Editing a minibinder against a bacterial FeS cluster biogenesis domain-containing protein

Target sequence: MIQVTPAATREVFRLKSKQKSANALFRVRVQPGGCCGLYYQMTFDQALQPDDVVYKCGEIQVVIDTQSLSQLEGLTLDYSEDLMGGGFRFNNPNAAQTCGCSHSFVARV

Starting binder sequence: GPPFSRAERQQAAAQYFFFQLQLLIQNGDFNKGNVRKFFRKLKRRMRYFSPRFRKSLAQQLLNRFGDKLSAEMIDALIRALQ

The two are predicted to dock like this:
Amino acid sequence: MIQVTPAATREVFRLKSKQKSANALFRVRVQPGGCCGLYYQMTFDQALQPDDVVYKCGEIQVVIDTQSLSQLEGLTLDYSEDLMGGGFRFNNPNAAQTCGCSHSFVARV
Amino acid sequence: GPPFSRAERQQAAAQYFFFQLQLLIQNGDFNKGNVRKFFRKLKRRMRYFSPRFRKSLAQQLLNRFGDKLSAEMIDALIRALQ
Repeated sequence: MIQVTPAATREVFRLKSKQKSANALFRVRVQPGGCCGLYYQMTFDQALQPDDVVYKCGEIQVVIDTQSLSQLEGLTLDYSEDLMGGGFRFNNPNAAQTCGCSHSFVARV
Repeated sequence: GPPFSRAERQQAAAQYFFFQLQLLIQNGDFNKGNVRKFFRKLKRRMRYFSPRFRKSLAQQLLNRFGDKLSAEMIDALIRALQ
């Protein structure tokens, strides 16, 4: 189950309104890399892939690729204006800690 | 709620600008106005962080996106984070 707070929902919709396609799909992905193993990537995609999972989180849909599912299970995506003028937060029970390089995390065993 | 730590603020700033630069690249919005707005906001937010963090963020942005940026944009990125 993926959750998206009202604040994060508003910010994603604000960004979506700037996309060229009204049908842009909000995707969250975990990728290998960064200084300590894994990092989060957010994108607006044009199409689903056959094995994508779509979570309906209130008014927003979040597309997750199959390879990211286990690393994002239980994620709450939040957004706070108090994070230096605005920033997304990834509250992820699967993350043991974040790296000092600031955008990577170490998966919980 | 509890106050945000330095690490949390750094993580949020990095995630924000990675996402914003990704969107500029995806949309092909390299017109002068959009690029200026991105770097102006980047420079403004980086005033709250150390030169060490700004250098680290610049390296990370170049590592992930450098092959998708023009030489002009790379120069602007370096200048914005000095």

All structures here are computer-generated models, and every effect on binding is predicted from them rather than measured.

Problem. Say whether A14V/Y16T, both in the binder's first helix, is predicted to hurt or help binding to the target.

Solution. Neither, so the starting design remains the running best. Valine at binder position 14 rests against target H103, as alanine did. Binder Y16 only grazes target G86, whereas threonine meets target G87 and hydrogen-bonds to the backbone of target F88. Binder R45 and R64 each give up a hydrogen bond, so gains and losses may cancel.

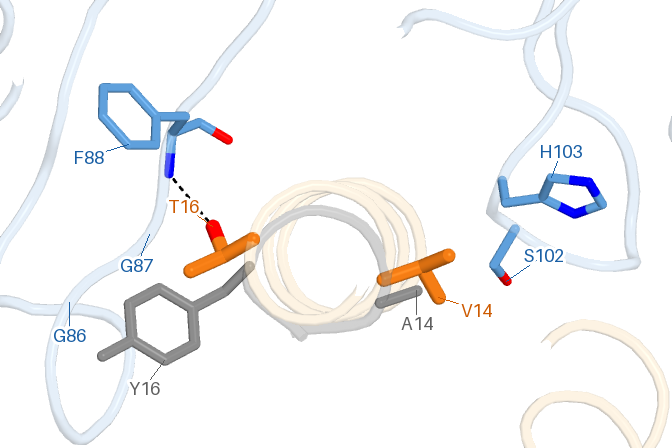
A14V/Y16T near target G87, F88 and H103, with old side chains gray, new ones orange and target residues blue, as in all the close-ups. In every panel, a dashed line is a polar contact in that particular model; the text goes by what most predictions agree on, which may be fewer bonds.

Problem. True or false: compared with the running best, the binder loop edit F49A changes predicted binding very little.

Solution. False; predicted binding deteriorates. The ring of binder F49 lies against target M84, a good pairing of nonpolar groups. Alanine makes no lasting contact, and neighboring binder Y48 also leaves that methionine. Removing so much bulk may unsettle the loop, despite new contacts from binder Y16.

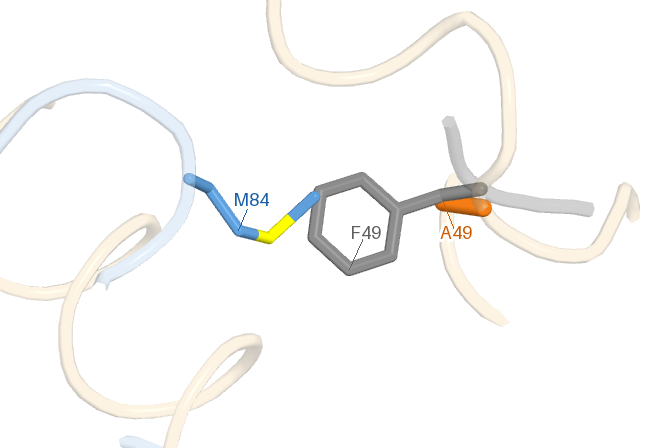
F49A beside target M84.

Problem. Is the modelled interaction likely to be reinforced by A12K/F53Y, in the binder's first and third helices?

Solution. No, likely undermined. Before the edits, binder A12 sits against target L83 and binder F53 just brushes target S102. Afterward the model cannot place the binder reliably, so there are no new contacts to read. A long, charged lysine may not fit where a methyl group did, but this step cannot separate the two edits.

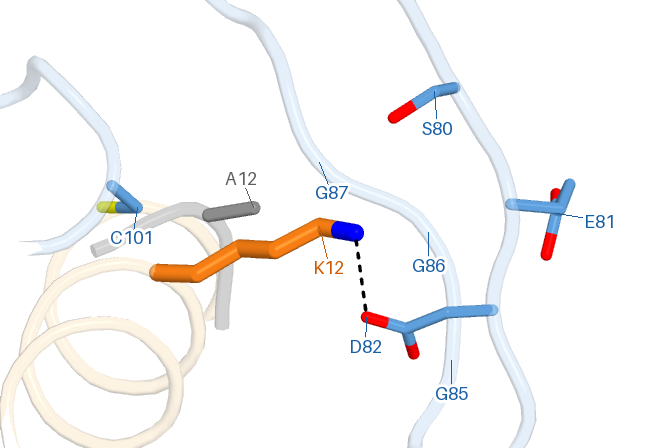
A12K near target D82, G85, G86 and G87.

Problem. Say whether A12V/F49L hurts or helps the binder's predicted binding.

Solution. It hurts. Binder A12 and F49 touch target L83 and M84 respectively, and with the replacements no trustworthy binding position emerges. This is another unfavorable pair that enlarges binder residue 12, which suggests crowding there, though the leucine could also contribute.

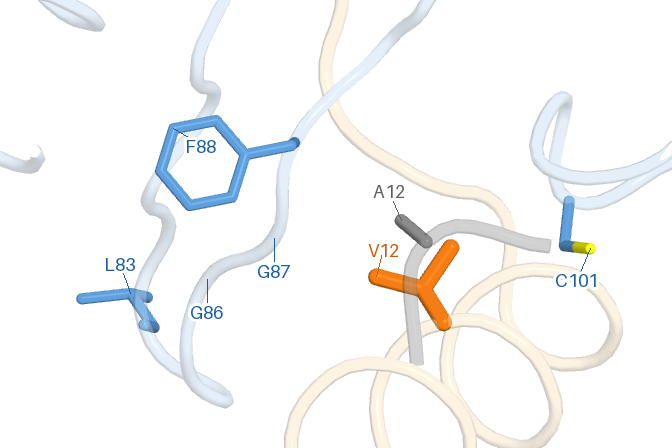
A12V near target L83, G87 and F88.

Problem. True or false: compared with the running best, F49I changes predicted binding very little.

Solution. True, and the running best stands. Like alanine, isoleucine at binder position 49 loses touch with target M84, so that contact alone cannot explain the cost of F49A. Here, however, binder Y48 stays on the methionine and binder A13 joins it. A bulky nonpolar residue may be enough to support the loop.

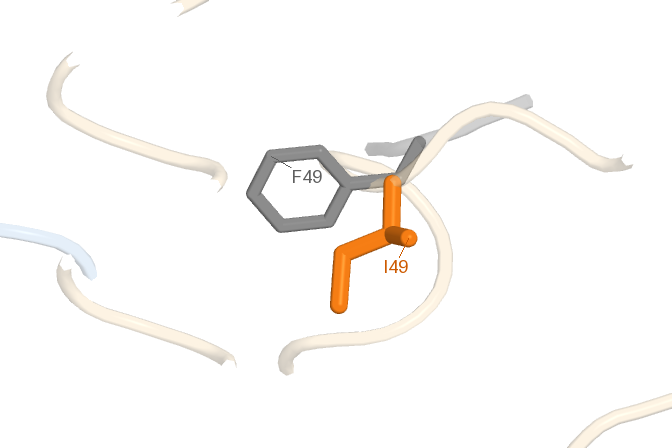
F49I, with the old binder laid onto the new pose and no target residue close enough to draw.

Problem. Is the modelled interaction likely to be reinforced by Q22S/Q26H, farther along the binder's first helix?

Solution. No, likely undermined. Binder Q22 lies against target T43, and binder Q26 hydrogen-bonds to the backbone of target F44. Neither replacement holds a contact. Glutamine's long, flexible arm and terminal amide seem suited to reaching this target strand, although the loss cannot be assigned to either edit alone.

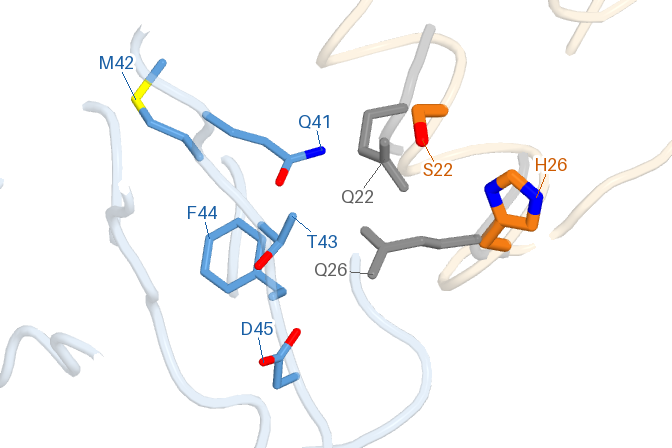
Q22S/Q26H beside the target strand from Q41 to D45.

Problem. Say whether A12G, in the binder's first helix, hurts or helps predicted binding.

Solution. It helps, and becomes the running best. Binder residue 12 gives up its contact with target L83 and forms a backbone-to-backbone hydrogen bond with target F88. Glycine usually costs a helix some stability, but here the absence of a side chain probably lets the two backbones approach, which fits the poor results of the lysine and valine pairs. The binder's opening loop also shifts: its P2 makes a backbone hydrogen bond to target R89, and its F4 moves from target D82 and L83 to D78 and Y79.

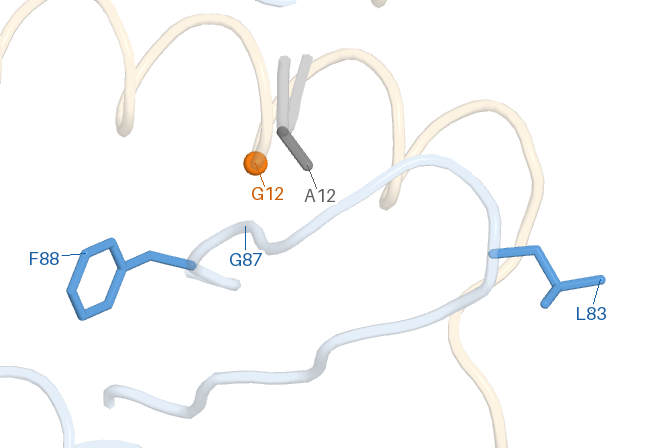
A12G near target L83, G87 and F88.

Problem. True or false: compared with the running best, Q20D/L23M in the binder's first helix changes predicted binding very little.

Solution. True, and the edits are not kept. Binder Q20 hardly reaches target L15, so little is lost when aspartate makes no contact. Methionine at binder position 23 keeps leucine's contact with target F44 and extends to T43. A flexible nonpolar chain appears to be an acceptable substitute beside that ring.

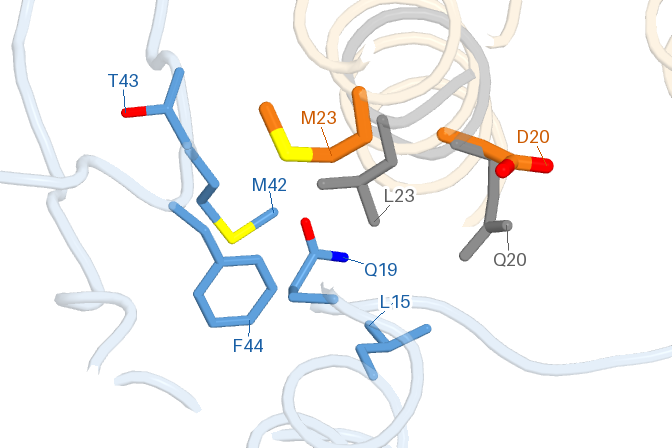
Q20D/L23M near target L15, T43 and F44.

Problem. Is the modelled interaction likely to be reinforced by F4Y, in the binder's opening loop?

Solution. No, likely left as is, and the running best keeps phenylalanine. Binder F4 lies across target D78, Y79, S80 and R89. Tyrosine stays on R89 and uses its added hydroxyl to hydrogen-bond to D78. Target R89 loses its salt bridge with binder E8 and its hydrogen bond with binder P2, but picks up binder R9. The exchange looks roughly even.

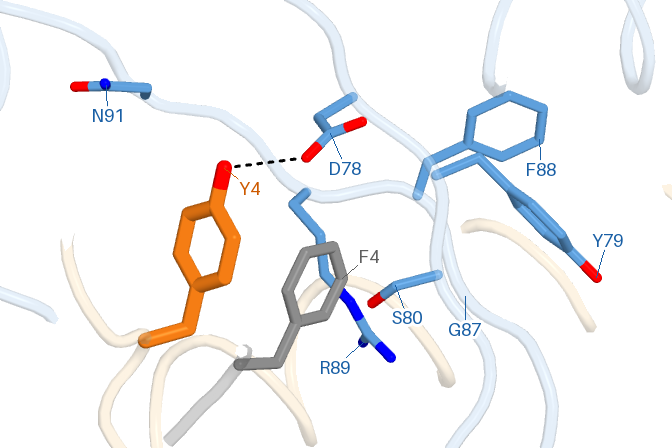
F4Y near target D78, Y79, S80 and R89.

Problem. Say whether F19Y/L23V, a turn apart on the binder's first helix, hurts or helps predicted binding.

Solution. It hurts badly. Binder F19 nestles among target L15, F26, M42, T43, F44 and F88, with binder L23 also against F44. The variant has no dependable modelled position. A hydroxyl could be costly in this largely nonpolar pocket, and valine has less reach than leucine, but either edit might account for the result.

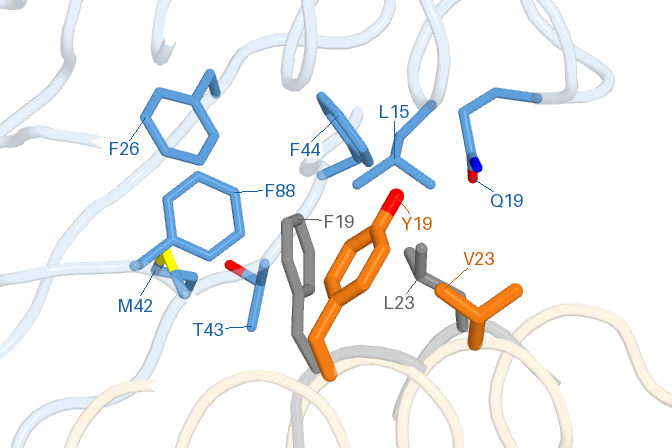
F19Y/L23V laid onto the earlier design's pose, near target L15, F26, M42, F44 and F88.

Problem. True or false: compared with the running best, R9Q/Q60E, in the binder's first and third helices, changes predicted binding very little.

Solution. False; predicted binding improves, and both edits join A12G in the running best. Binder R9 has a salt bridge with target D82 and rests on target M84, while glutamine only skims them. Binder residue 60 lies against target H103 before and after. These contacts do not explain the gain. Both edits make the binder less positive, which may matter, but neither is tested alone.

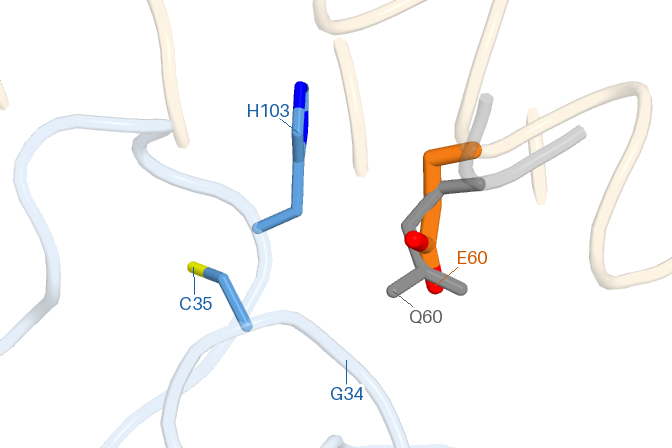
Q60E near target G34, C35 and H103.

Problem. Is the modelled interaction likely to be reinforced by Q26Y, in the binder's first helix?

Solution. No, likely undermined. Binder Q26 hydrogen-bonds to the backbone of target F44, and tyrosine finds no stable partner. Its rigid ring presumably cannot put a polar group where the amide was. Farther away, binder P2 and F4 also lose contacts.

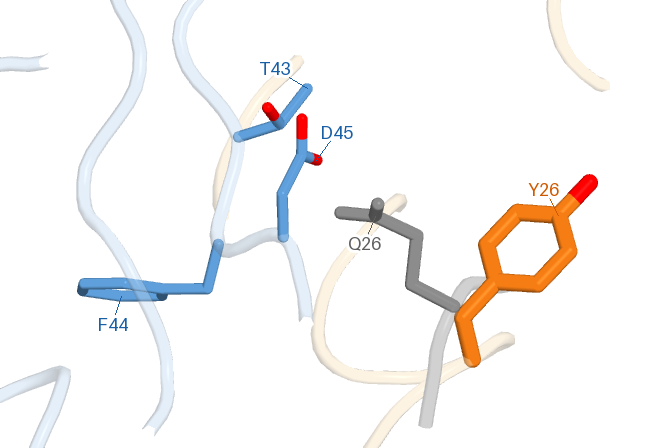
Q26Y beside target T43, F44 and D45.

Problem. Say whether F4Y, now made in the running best that carries R9Q/Q60E, hurts or helps predicted binding.

Solution. It hurts. Tyrosine again trades broad packing for a hydrogen bond to target D78, and target R89 again loses binder P2 and E8. Binder Q9 makes a backbone hydrogen bond to that arginine without the packing that binder R9 supplied. The contacts are otherwise similar locally and do not clearly explain why a neutral edit has become costly.

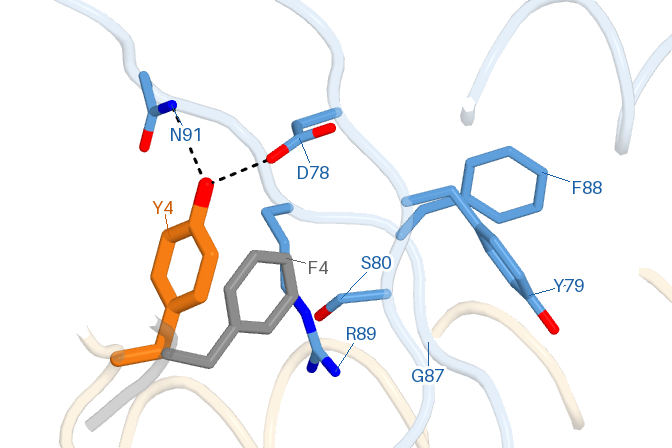
F4Y in the R9Q/Q60E background, near target D78, Y79, S80 and R89.

Problem. True or false: compared with the running best, F53N in the binder's third helix changes predicted binding very little.

Solution. False; predicted binding deteriorates. In the running best, binder F53 covers target S102 and H103. The smaller, polar asparagine touches target C101 instead, and binder F4 slips off target D78, Y79 and S80. A broad ring probably suits the histidine better than a short amide does.

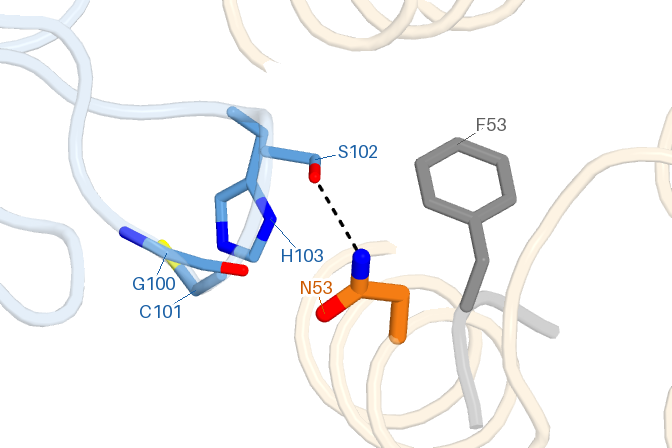
F53N near target C101, S102 and H103.

Problem. Is the modelled interaction likely to be reinforced by Q11E, in the binder's first helix?

Solution. Yes, likely reinforced, and the edit is carried into the running best. Binder Q11 simply rests against target S102. Glutamate touches and hydrogen-bonds to both target S102 and H103. It is nearly the same size as glutamine, but its carboxylate is a stronger acceptor for serine and histidine donors, a plausible source of the gain. Binder R45 also forms a salt bridge with target D82, while binder F53 leaves target S102.

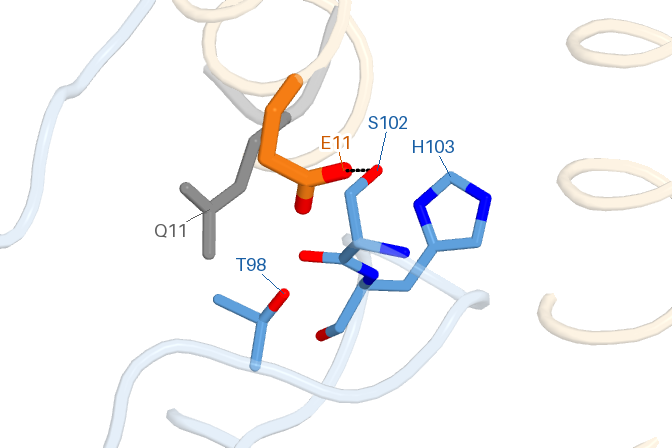
Q11E near target T98, S102 and H103.

Problem. Say whether F4Y/Q26H hurts or helps the binder's predicted binding.

Solution. It hurts greatly. Binder Q26 now touches target T43 and hydrogen-bonds to target D45 and the backbone of F44. Histidine abandons all three for target Q46. Tyrosine at binder position 4 repeats its trade, bonding to target D78 while binder P2 and E8 release target R89. Disturbing both ends of the first helix may explain the size of the drop, though each edit's share is unknown.

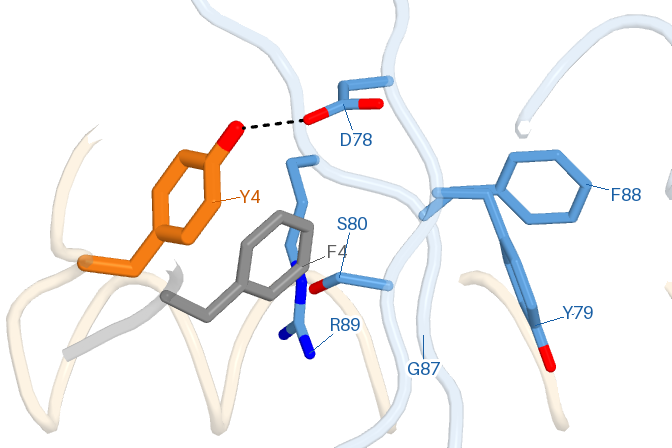
F4Y, one edit of the pair, near target D78, Y79, S80 and R89.

Problem. True or false: compared with the running best, L23V changes predicted binding very little.

Solution. False; predicted binding deteriorates sharply. Binder residue 23 still touches target F44, so the local contacts do not explain so large a loss. Valine is shorter than leucine or the tolerated methionine and less comfortable in a helix. It may shift the helix, as distant binder P2 and F4 lose contacts. Since valine is this damaging alone, the earlier F19Y/L23V result says little about tyrosine.

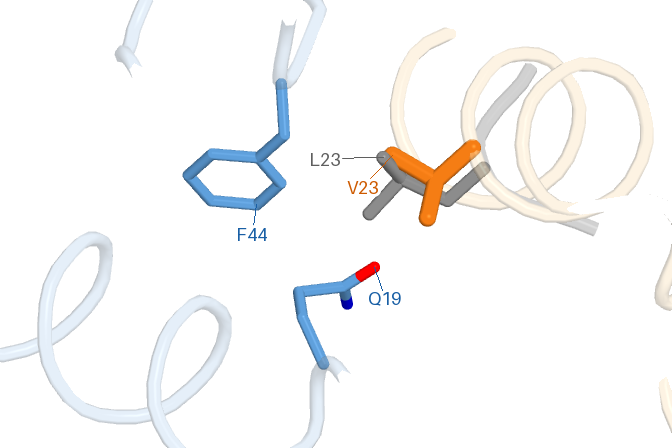
L23V near target Q19 and F44.

The best design overall carries R9Q/Q11E/A12G/Q60E. It is predicted to bind far better than the starting design, with a confidently modelled interface.

Final binder sequence: GPPFSRAEQQEGAAQYFFFQLQLLIQNGDFNKGNVRKFFRKLKRRMRYFSPRFRKSLAQELLNRFGDKLSAEMIDALIRALQ

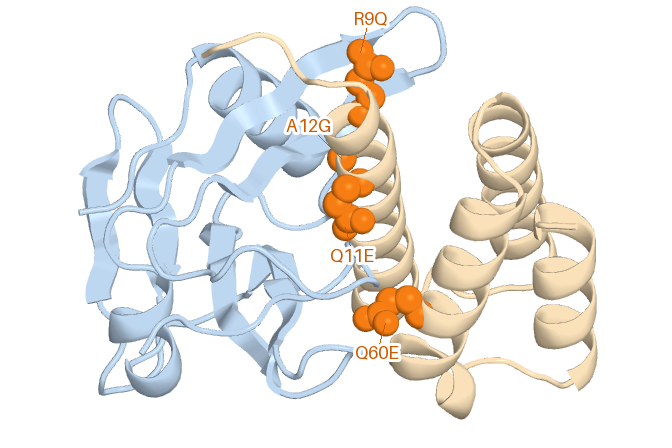
The whole final complex, with the target pale blue, the binder pale orange and the side chains that differ from the start as orange spheres.

The predictions favor a binder whose first helix carries most of the interface. Glycine at binder position 12 allows a backbone bond to target F88, and glutamate at 11 engages target S102 and H103. Binder F19 fills the nonpolar pocket, though it is never edited alone, and position 23 suits leucine or methionine against target F44. Binder Q22 and especially Q26 supply long amides for the adjoining target strand. Binder F4 and E8 hold the region around target R89, a ring at binder position 53 covers target H103, and position 49 appears to need nonpolar bulk. Binder Q9 and E60 are favored as a pair, for unclear reasons.

The predictions argue against larger side chains at binder position 12, valine at 23, rings at 26, alanine at 49 and asparagine at 53. Tyrosine at binder position 4 is neutral at best, which shows that a new hydrogen bond has to be weighed against the contacts it displaces.